Target: MoaB/Mog domain-containing protein from Thermocladium

Target sequence: MFKPSHESPRVEPVFGILIISDSRFRQYLNEGNYGDESGSAAMELLHGVGRTYNPVLVPNNPDSIRGAIATLQSMGANVIITIGGTGVGKRDITVDVVGKLCDKRVDGFGEAFRRLSEAELGPHAFMSRACACVVGDSIIFCLPGSPGAVKLAINSLIKPVILHLLGELIR

Starting nanobody binder, numbered sequentially: QVQLQESGGGLVQAGGSLRLSCAASGSISIDDTQGWYRQAPGKQRELVAVIQFNTLIIADSVKGRFTISRDNAKNTVYLQMDSLRPEDTAVYYCNALDQVYKPGSYWGQGTQVTVSS

The two are predicted to dock like this:
């Protein structure tokens, strides 16, 4: 029978998924449902990695984004993945909202994401403002809205490092 | 499961006030989306006011006249309607959306608000 380790306690991932989309939000209010390829892809890929809440949808509204992040954190999410609002358009505000909450930027995430994206997008990869930020006791990854971007970020970047990253946050 | 019960509707003269209540039985996710819609005869249901994660979304047609609030201890959402006009006449429906724990859309049966001139 193994004795417990004397190492620091491991931090288990608890994932929150936040979808930011005006059109999906209007559909949700009107119909009680919406199409959710990217959130579903995230849920599927994070299965078995850690507890994952069902995706939460908000419009492109700074207070809604902040409120959803705070709510997910109060529920215990220490990894929050935002989907949408990472472009350079007028309504693309996710990165700007999260940036104002940001305690520490994790610049290497966005750099790696854009480098990996070049294989499919060529030079258009630089138009994404995908990023990662430490906010309180959570890491927030801001991803583009496409299922392909979500799959790339989760499989190639987030899953390989998330346990180590969370351990670093509590040191 | 979740059941919503509206109260507070009725007949009121233009310029008057009403307060609608929506009591929920059962558990709804903390701070998810709750609010009010209305449907006038021959018209489509329209959003009136919603609280989502402590953020207020209020329709332009009622801004400055209607206020939405939530009492989490009583599991109740309120719509305060001031400066009522005949065009506010409609059936008002309470709605609650839970996206996280028990995903679903839940509707009350509606309460009639009639504003006389």
């Amino acid at each position: 029978m193994f004795k417990p380790s004397h190492e620091s306690p491991r931090v288990e991932p608890v994932f929150g998924i936040l979808i930011i989309s005006d059109s999906r939000f209007r559909q949700y209010l009107n119909e009680g449902n919406y199409g959710d390829e990217s959130g579903s892809a995230a849920m599927e890929l994070l299965h078995g990695v850690g507890r994952t809440y069902n995706p939460v949808l908000v419009p492109n509204n700074p207070d809604s984004i902040r409120g959803a992040i705070a709510t997910l954190q109060s529920m215990g999410a220490n990894v929050i993945i935002t989907i949408g609002g990472t472009g350079v358009g007028k309504r693309d505000i996710t990165v700007d909202v999260v940036g104002k909450l940001c305690d520490k930027r994790v610049d290497g995430f966005g750099e790696a994401f854009r480098r990996l994206s070049e294989a499919e997008l060529g030079p258009h990869a630089f138009m994404s403002r995908a990023c990662a930020c430490v906010v309180g006791d959570s890491i927030i990854f801001c991803l583009p809205g496409s299922p392909g971007a979500v799959k790339l970020a989760i499989n190639s970047l987030i899953k390989p490092v998330i346990l180590h990253l969370l351990g670093e946050l509590i040191r | 499961q979740v059941q919503l019960q509206e109260s507070g509707g009725g007949l009121v003269q233009a310029g008057g006030s009403l307060r609608l209540s929506c009591a929920a039985s059962g558990s709804i996710s903390i701070d998810d989306t709750q609010g009010w819609y209305r449907q006038a005869p021959g018209k489509q249901r329209e959003l009136v006011a919603v609280i989502q994660f402590n953020t207020l979304i209020i329709a332009d047609s009622v801004k400055g006249r209607f206020t939405i609030s939530r009492d989490n201890a009583k599991n109740t959402v309120y719509l305060q309607m001031d400066s009522l006009r005949p065009e506010d006449t409609a059936v008002y429906y309470c709605n609650a959306l839970d996206q996280v724990y028990k995903p679903g859309s839940y509707w009350g049966q509606g309460t009639q608000v009639t504003v006389s001139s």

All structures and outcomes here are computer predictions, and none has been measured in a laboratory.

## Trial 1

Q: The starting binder is the first reference. Its F53 rests on target V56, V58, G67, A68 and T71, and I57 on target F25, while P103 and S105 graze target N54 and G32. What does F53→P + I57→W + P103→Q + S105→G do?

A: It is expected to reduce affinity sharply, and no reliable pose emerges. Losing the broadly packed ring is a plausible cause, though no edit is isolated.

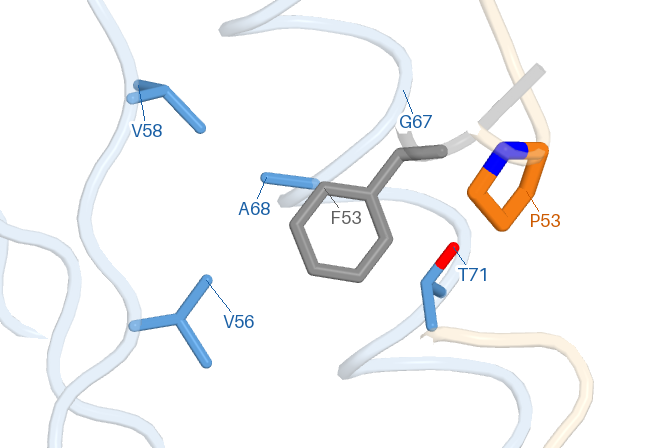
F53→P is overlaid near target V56, V58 and T71, with the old side chain gray, the new one orange and target residues blue. Each close-up shows one of several predicted models, with close polar atoms joined by dashes; some don't hold up in repeat predictions, and the text doesn't count them.

## Trial 2

Q: Binder V100, in CDR3, touches target M75. How does V100→N fare?

A: The variant is a much poorer predicted binder, with no dependable placement. A polar amide probably suits this greasy spot less well than valine.

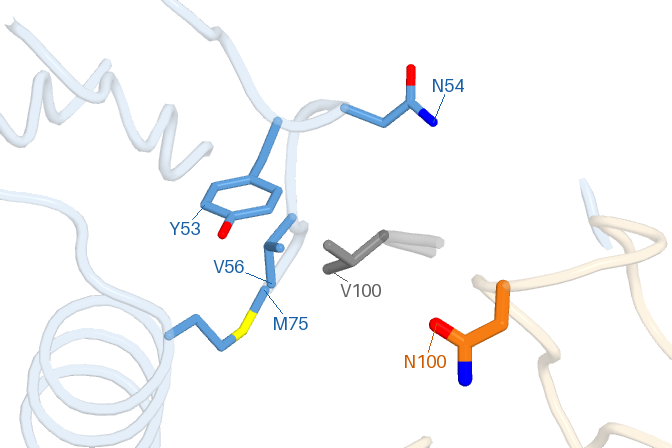
V100→N is overlaid near target Y53, V56 and M75.

## Trial 3

Q: Binder Q52 and Q99 hydrogen-bond to the backbone of target L57, F53 lies against the helix bearing target A68, and P103 brushes target N54. What follows from Q52→T + F53→S + Q99→D + P103→H?

A: Predicted affinity falls steeply, and the pose becomes uncertain. Shorter side chains may fail to reach the target strand, but removing the ring could matter just as much.

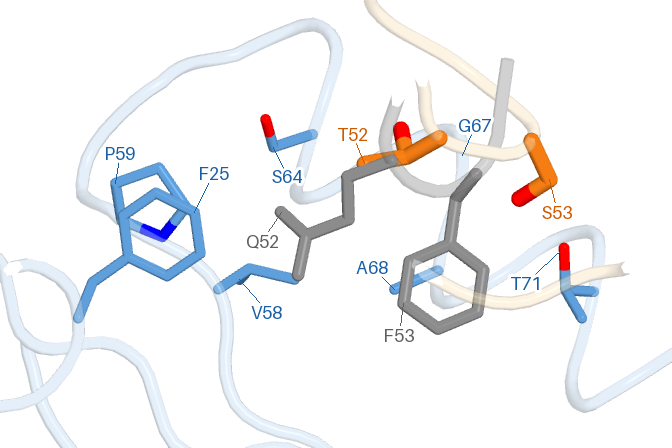
F53→S + Q52→T is overlaid near target F25, V58 and A68.

## Trial 4

Q: Binder F53 meets target V58 and A68, L97 meets target Y28 and L29, V100 meets target M75, and P103 skims target N54. What about F53→T + L97→I + V100→A + P103→G?

A: This is a far poorer predicted binder, lacking a trustworthy pose. Shrinking several side chains together probably removes too much nonpolar contact.

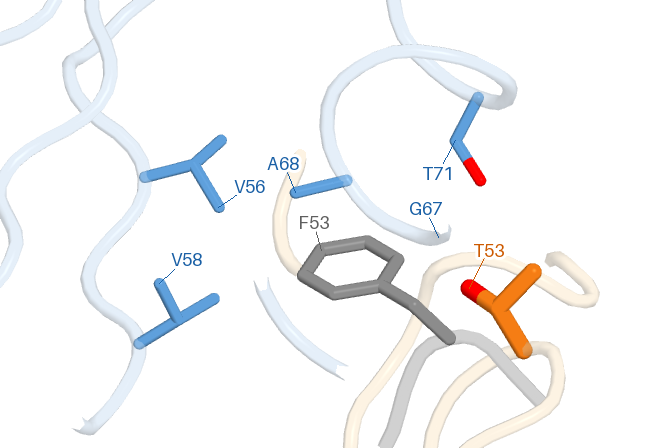
F53→T is overlaid near target V56, V58 and T71.

## Trial 5

Q: Binder L97, in CDR3, sits against target Y28 and L29. What is the effect of L97→K?

A: It is expected to enhance affinity, and it enters the reference. K97 keeps target Y28 but leaves L29, while binder P103 settles against target N54. Lysine's long stem may suit the tyrosine ring while its charge stays solvated.

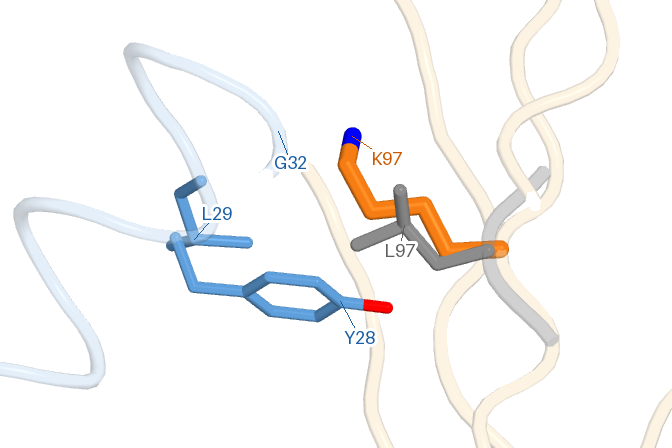
L97→K is shown with target Y28, L29 and G32.

## Trial 6

Q: Binder T33 grazes target F25, Y28 and L29. In CDR2, F53 meets target V58 and A68, N54 touches target D63, and T55 hydrogen-bonds to target N61 and S64. How does T33→S + F53→I + N54→M + T55→N compare?

A: A large loss of affinity is predicted, with no credible pose. Changing three consecutive residues may disrupt the fit of CDR2.

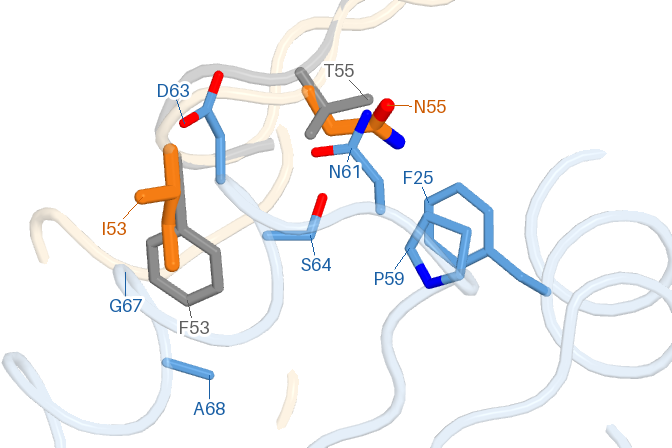
F53→I + T55→N is overlaid near target N61, S64 and A68.

## Trial 7

Q: Binder T33, in CDR1, only skims target F25, Y28 and L29. What does T33→I do?

A: It gives a better predicted binder and is carried forward. I33 packs against all three, although binder F53 loses target V58. Replacing a hydroxyl with more hydrocarbon likely suits this hydrophobic helix face.

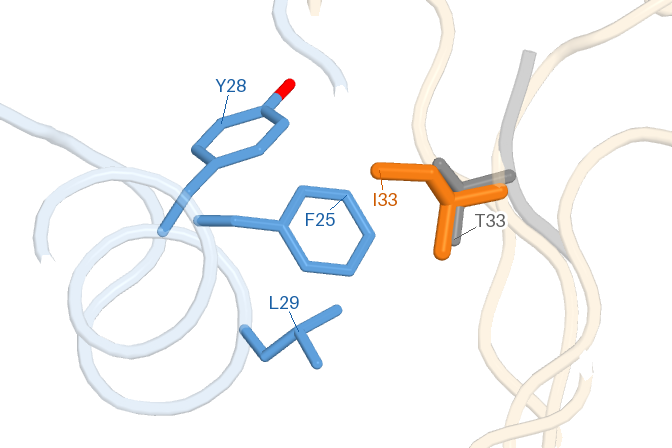
T33→I is shown with target F25, Y28 and L29.

## Trial 8

Q: Binder I57 touches target F25, K97 touches target Y28, and P103 touches target N54. What comes of I57→L + K97→H + P103→E?

A: The set is expected to reduce affinity greatly. L57 and H97 keep the same partners, while E103 has no lasting contact. Losing lysine's charge or proline's rigidity may matter, but the contacts hardly explain so large a drop.

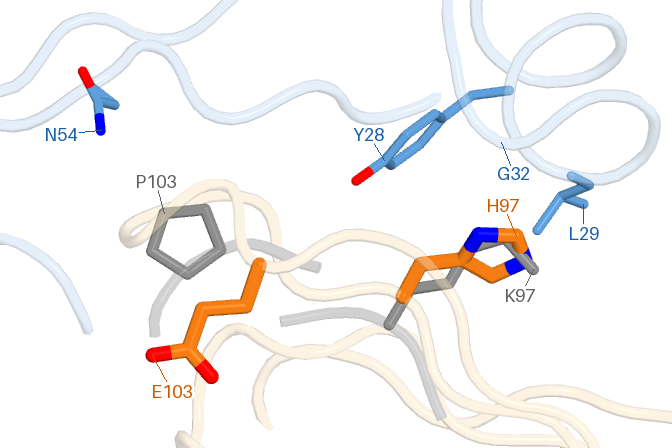
K97→H + P103→E is shown with target Y28 and N54.

## Trial 9

Q: Binder V100 now lies against target Y53 and M75. How does V100→D fare?

A: The result is a poorer predicted binder. D100 hydrogen-bonds to target N54 but gives up the packing, and binder Q99 loses its bond to the backbone of target L57. Despite new contacts from binder I30 and K97, the site seems to prefer a nonpolar residue, as asparagine also suggested.

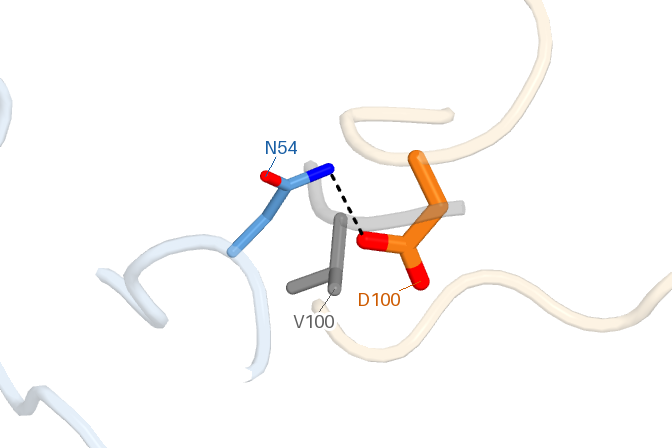
V100→D is shown near target N54, with the earlier binder superimposed.

## Trial 10

Q: Binder T55 hydrogen-bonds to target N61 and S64, I57 touches target F25, and V100 meets target Y53 and M75. What does T55→Y + I57→E + V100→L bring?

A: Affinity is predicted to rise, and all three edits join the reference. Y55 lies on target F25, P59 and N61, E57 forms a salt bridge with target R26, and L100 additionally reaches target V56 and L72. Binder I33 loses target L29. Wider packing and charge pairing could both contribute.

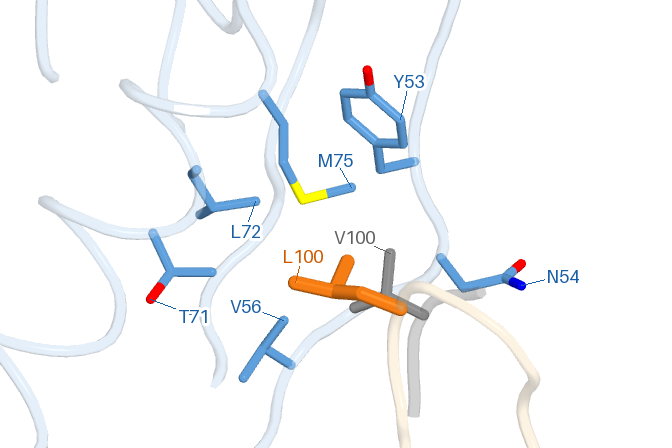
V100→L is shown with target Y53, V56, L72 and M75.

## Trial 11

Q: Binder N54 touches target D63, while Q34 and S105 have no stable partners. What happens with Q34→M + N54→S + S105→N?

A: This better predicted binder becomes the reference. S54 keeps target D63, N105 grazes target G32, and M34 makes no lasting contact. Such small contact changes leave the gain unexplained.

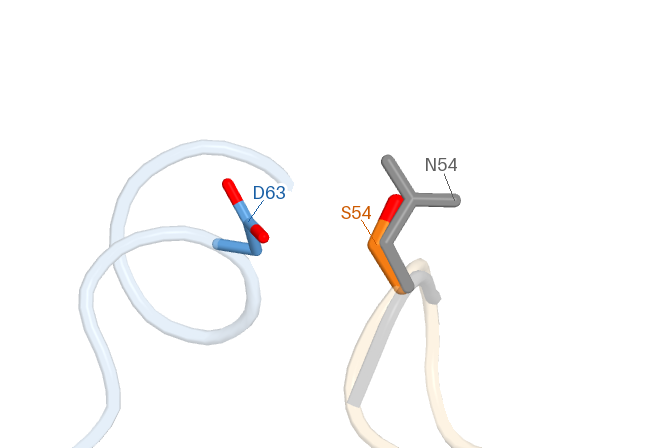
N54→S is shown beside target D63.

## Trial 12

Q: Binder S54 meets target D63, Y55 covers target F25, P59 and N61, and P103 brushes target N54. How does S54→F + Y55→H + P103→E compare?

A: It is expected to reduce affinity. H55 keeps tyrosine's partners, but F54 only grazes target D63 and E103 loses touch. A bulky ring may fit poorly beside aspartate, although the edits cannot be separated.

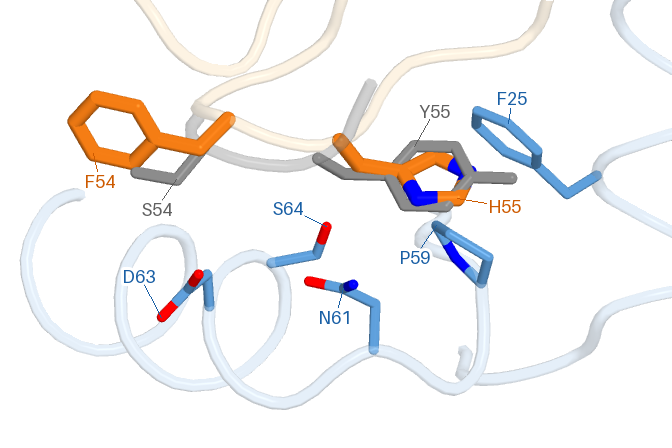
Y55→H + S54→F is shown with target F25, P59, N61 and D63.

## Trial 13

Q: Binder Y101 rests on target T71 and M75, while D31, L56 and D98 lack steady contacts. What does D31→A + L56→T + D98→I + Y101→L do?

A: These edits make a better predicted binder and are kept. L101 packs against target Y53 and M75, and the backbones of binder L100 and L101 hydrogen-bond to target N54. A31 and I98 touch the target lightly, and T56 stays clear. Binder Q99 and S54 lose some packing, but a closer fit of CDR3 may outweigh that.

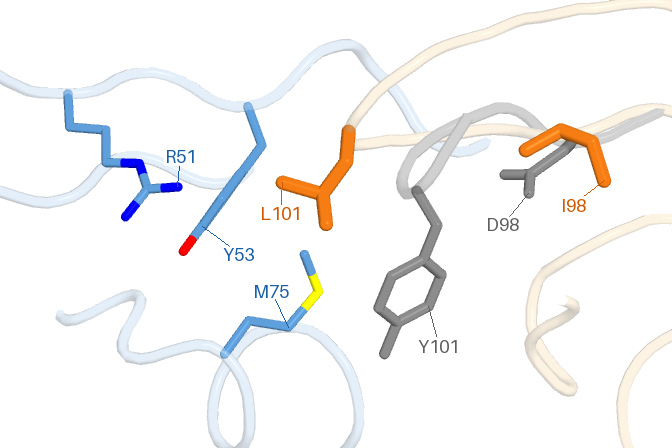
Y101→L + D98→I is shown near target R51, Y53 and M75, with the earlier binder superimposed.

## Trial 14

Q: Binder L101 contacts target Y53 and M75, and its backbone bonds to target N54. What about L101→M?

A: Predicted affinity is essentially unchanged, so leucine stays. M101 retains the packing without the hydrogen bond, suggesting that either nonpolar side chain can serve.

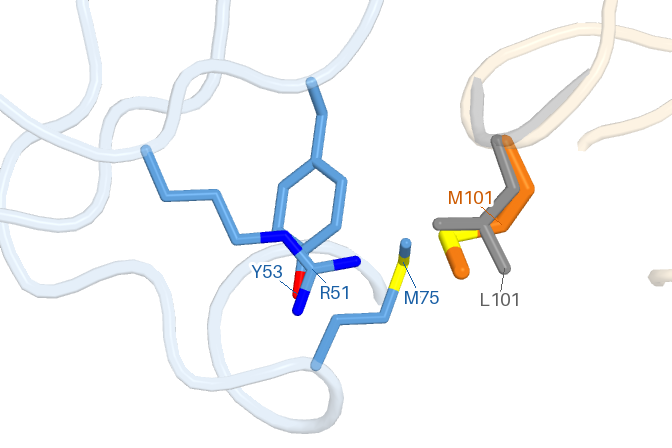
L101→M is shown with target R51, Y53 and M75.

## Trial 15

Q: Binder I33 meets target F25 and Y28, F53 meets target S64, G67 and A68, and P103 meets target N54. What follows from I33→W + F53→N + P103→A?

A: A much poorer predicted binder results. W33 leaves target Y28 for P59 and bonds to the backbone of target L57, a bond binder Q52 loses. N53 shifts to hydrogen-bond with target D63, and A103 only skims target N54. The new bonds apparently cannot replace the original fit.

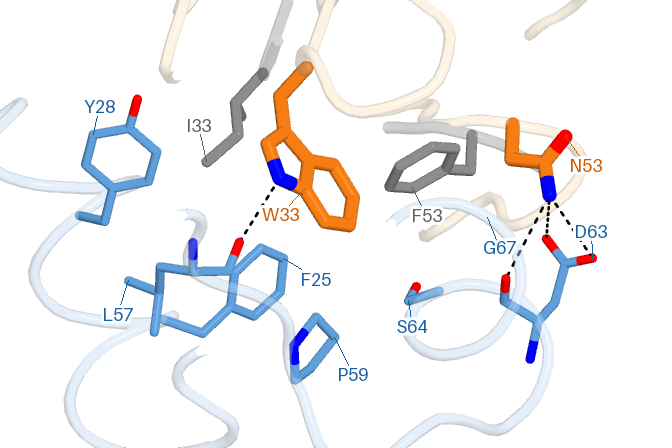
I33→W + F53→N is shown with target F25, L57, P59 and D63.

## Trial 16

Q: Binder I33 touches target F25 and Y28, Q52 bonds to target L57, F53 lies on target S64, G67 and A68, and N105 grazes target G32. How does I33→V + Q52→G + F53→L + N105→D fare?

A: The combination is expected to reduce affinity. V33 keeps only target F25, G52 loses contact, L53 moves toward target F25 and V58, and D105 meets target G32. Smaller side chains probably anchor the binder less well.

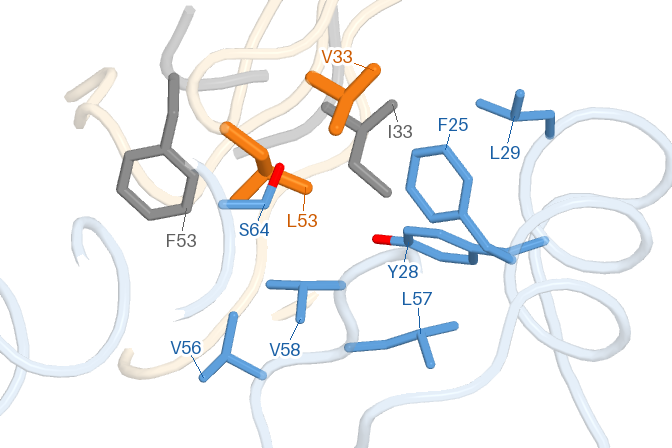
F53→L + I33→V is shown with target F25, Y28, V58 and S64.

## Trial 17

Q: Binder A31 skims target V56 and T71, Q52 bonds to target L57, and F53 covers target G67 and A68. L100 meets target V56 and M75, with backbone bonds to target N54. What does A31→K + Q52→D + F53→I + L100→F do?

A: It yields a poorer predicted binder. K31 and F100 gain packing around target T71, but D52 and I53 make only glancing contact, and the bonds from CDR3 to target N54 disappear. Extra bulk may displace that loop.

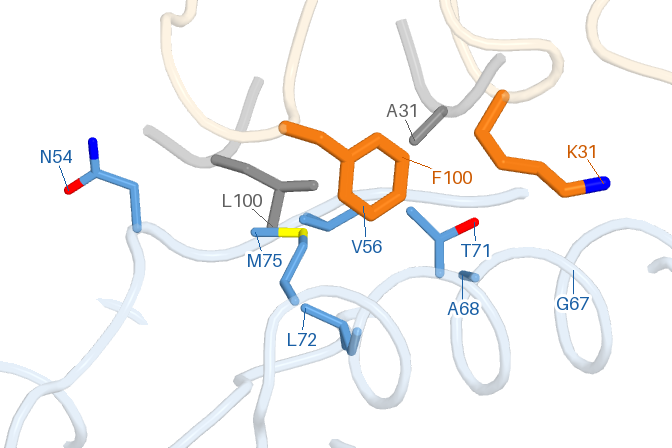
L100→F + A31→K is shown with target N54, V56, T71 and M75.

## What the predictions favor

The best design comes from trial 13 and also carries the edits of trials 5, 7, 10 and 11. It is a far better predicted binder than the start, with a confidently modelled interface.

Final sequence: QVQLQESGGGLVQAGGSLRLSCAASGSISIADIMGWYRQAPGKQRELVAVIQFSYTEIADSVKGRFTISRDNAKNTVYLQMDSLRPEDTAVYYCNAKIQLLKPGNYWGQGTQVTVSS

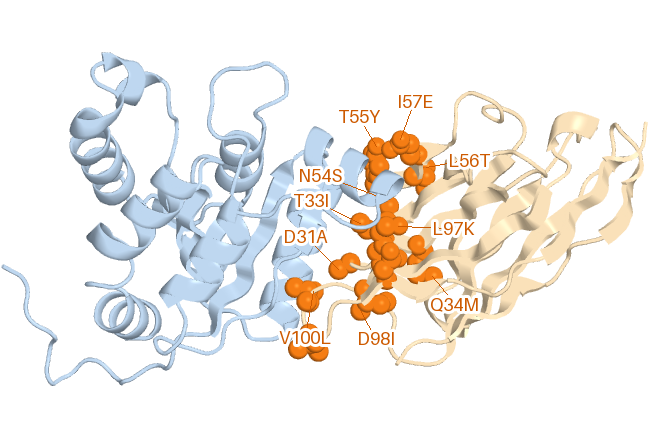
The final complex shows the target in pale blue, the binder in pale orange and side chains changed from the start as orange spheres.

Around target F25, Y28 and L29, the predictions favor isoleucine at binder 33 and lysine at 97, each supported by a single edit. Binder Y37, L47 and V50 hold target L29. Tyrosine at binder 55 and glutamate at 57, facing target P59 and R26 respectively, have support only as part of a group.

Near target Y53, V56 and M75, the predictions favor medium-sized nonpolar residues: leucine at binder 100, and leucine or methionine at 101. Asparagine and aspartate at 100 are best avoided.

Binder Q52 and Q99 supply hydrogen bonds to the backbone of target L57, F53 lays a ring against the helix at target G67 and A68, and P103 rests on target N54. Every variant replacing any of these four is a poorer predicted binder, so keeping them is prudent, although none was changed alone.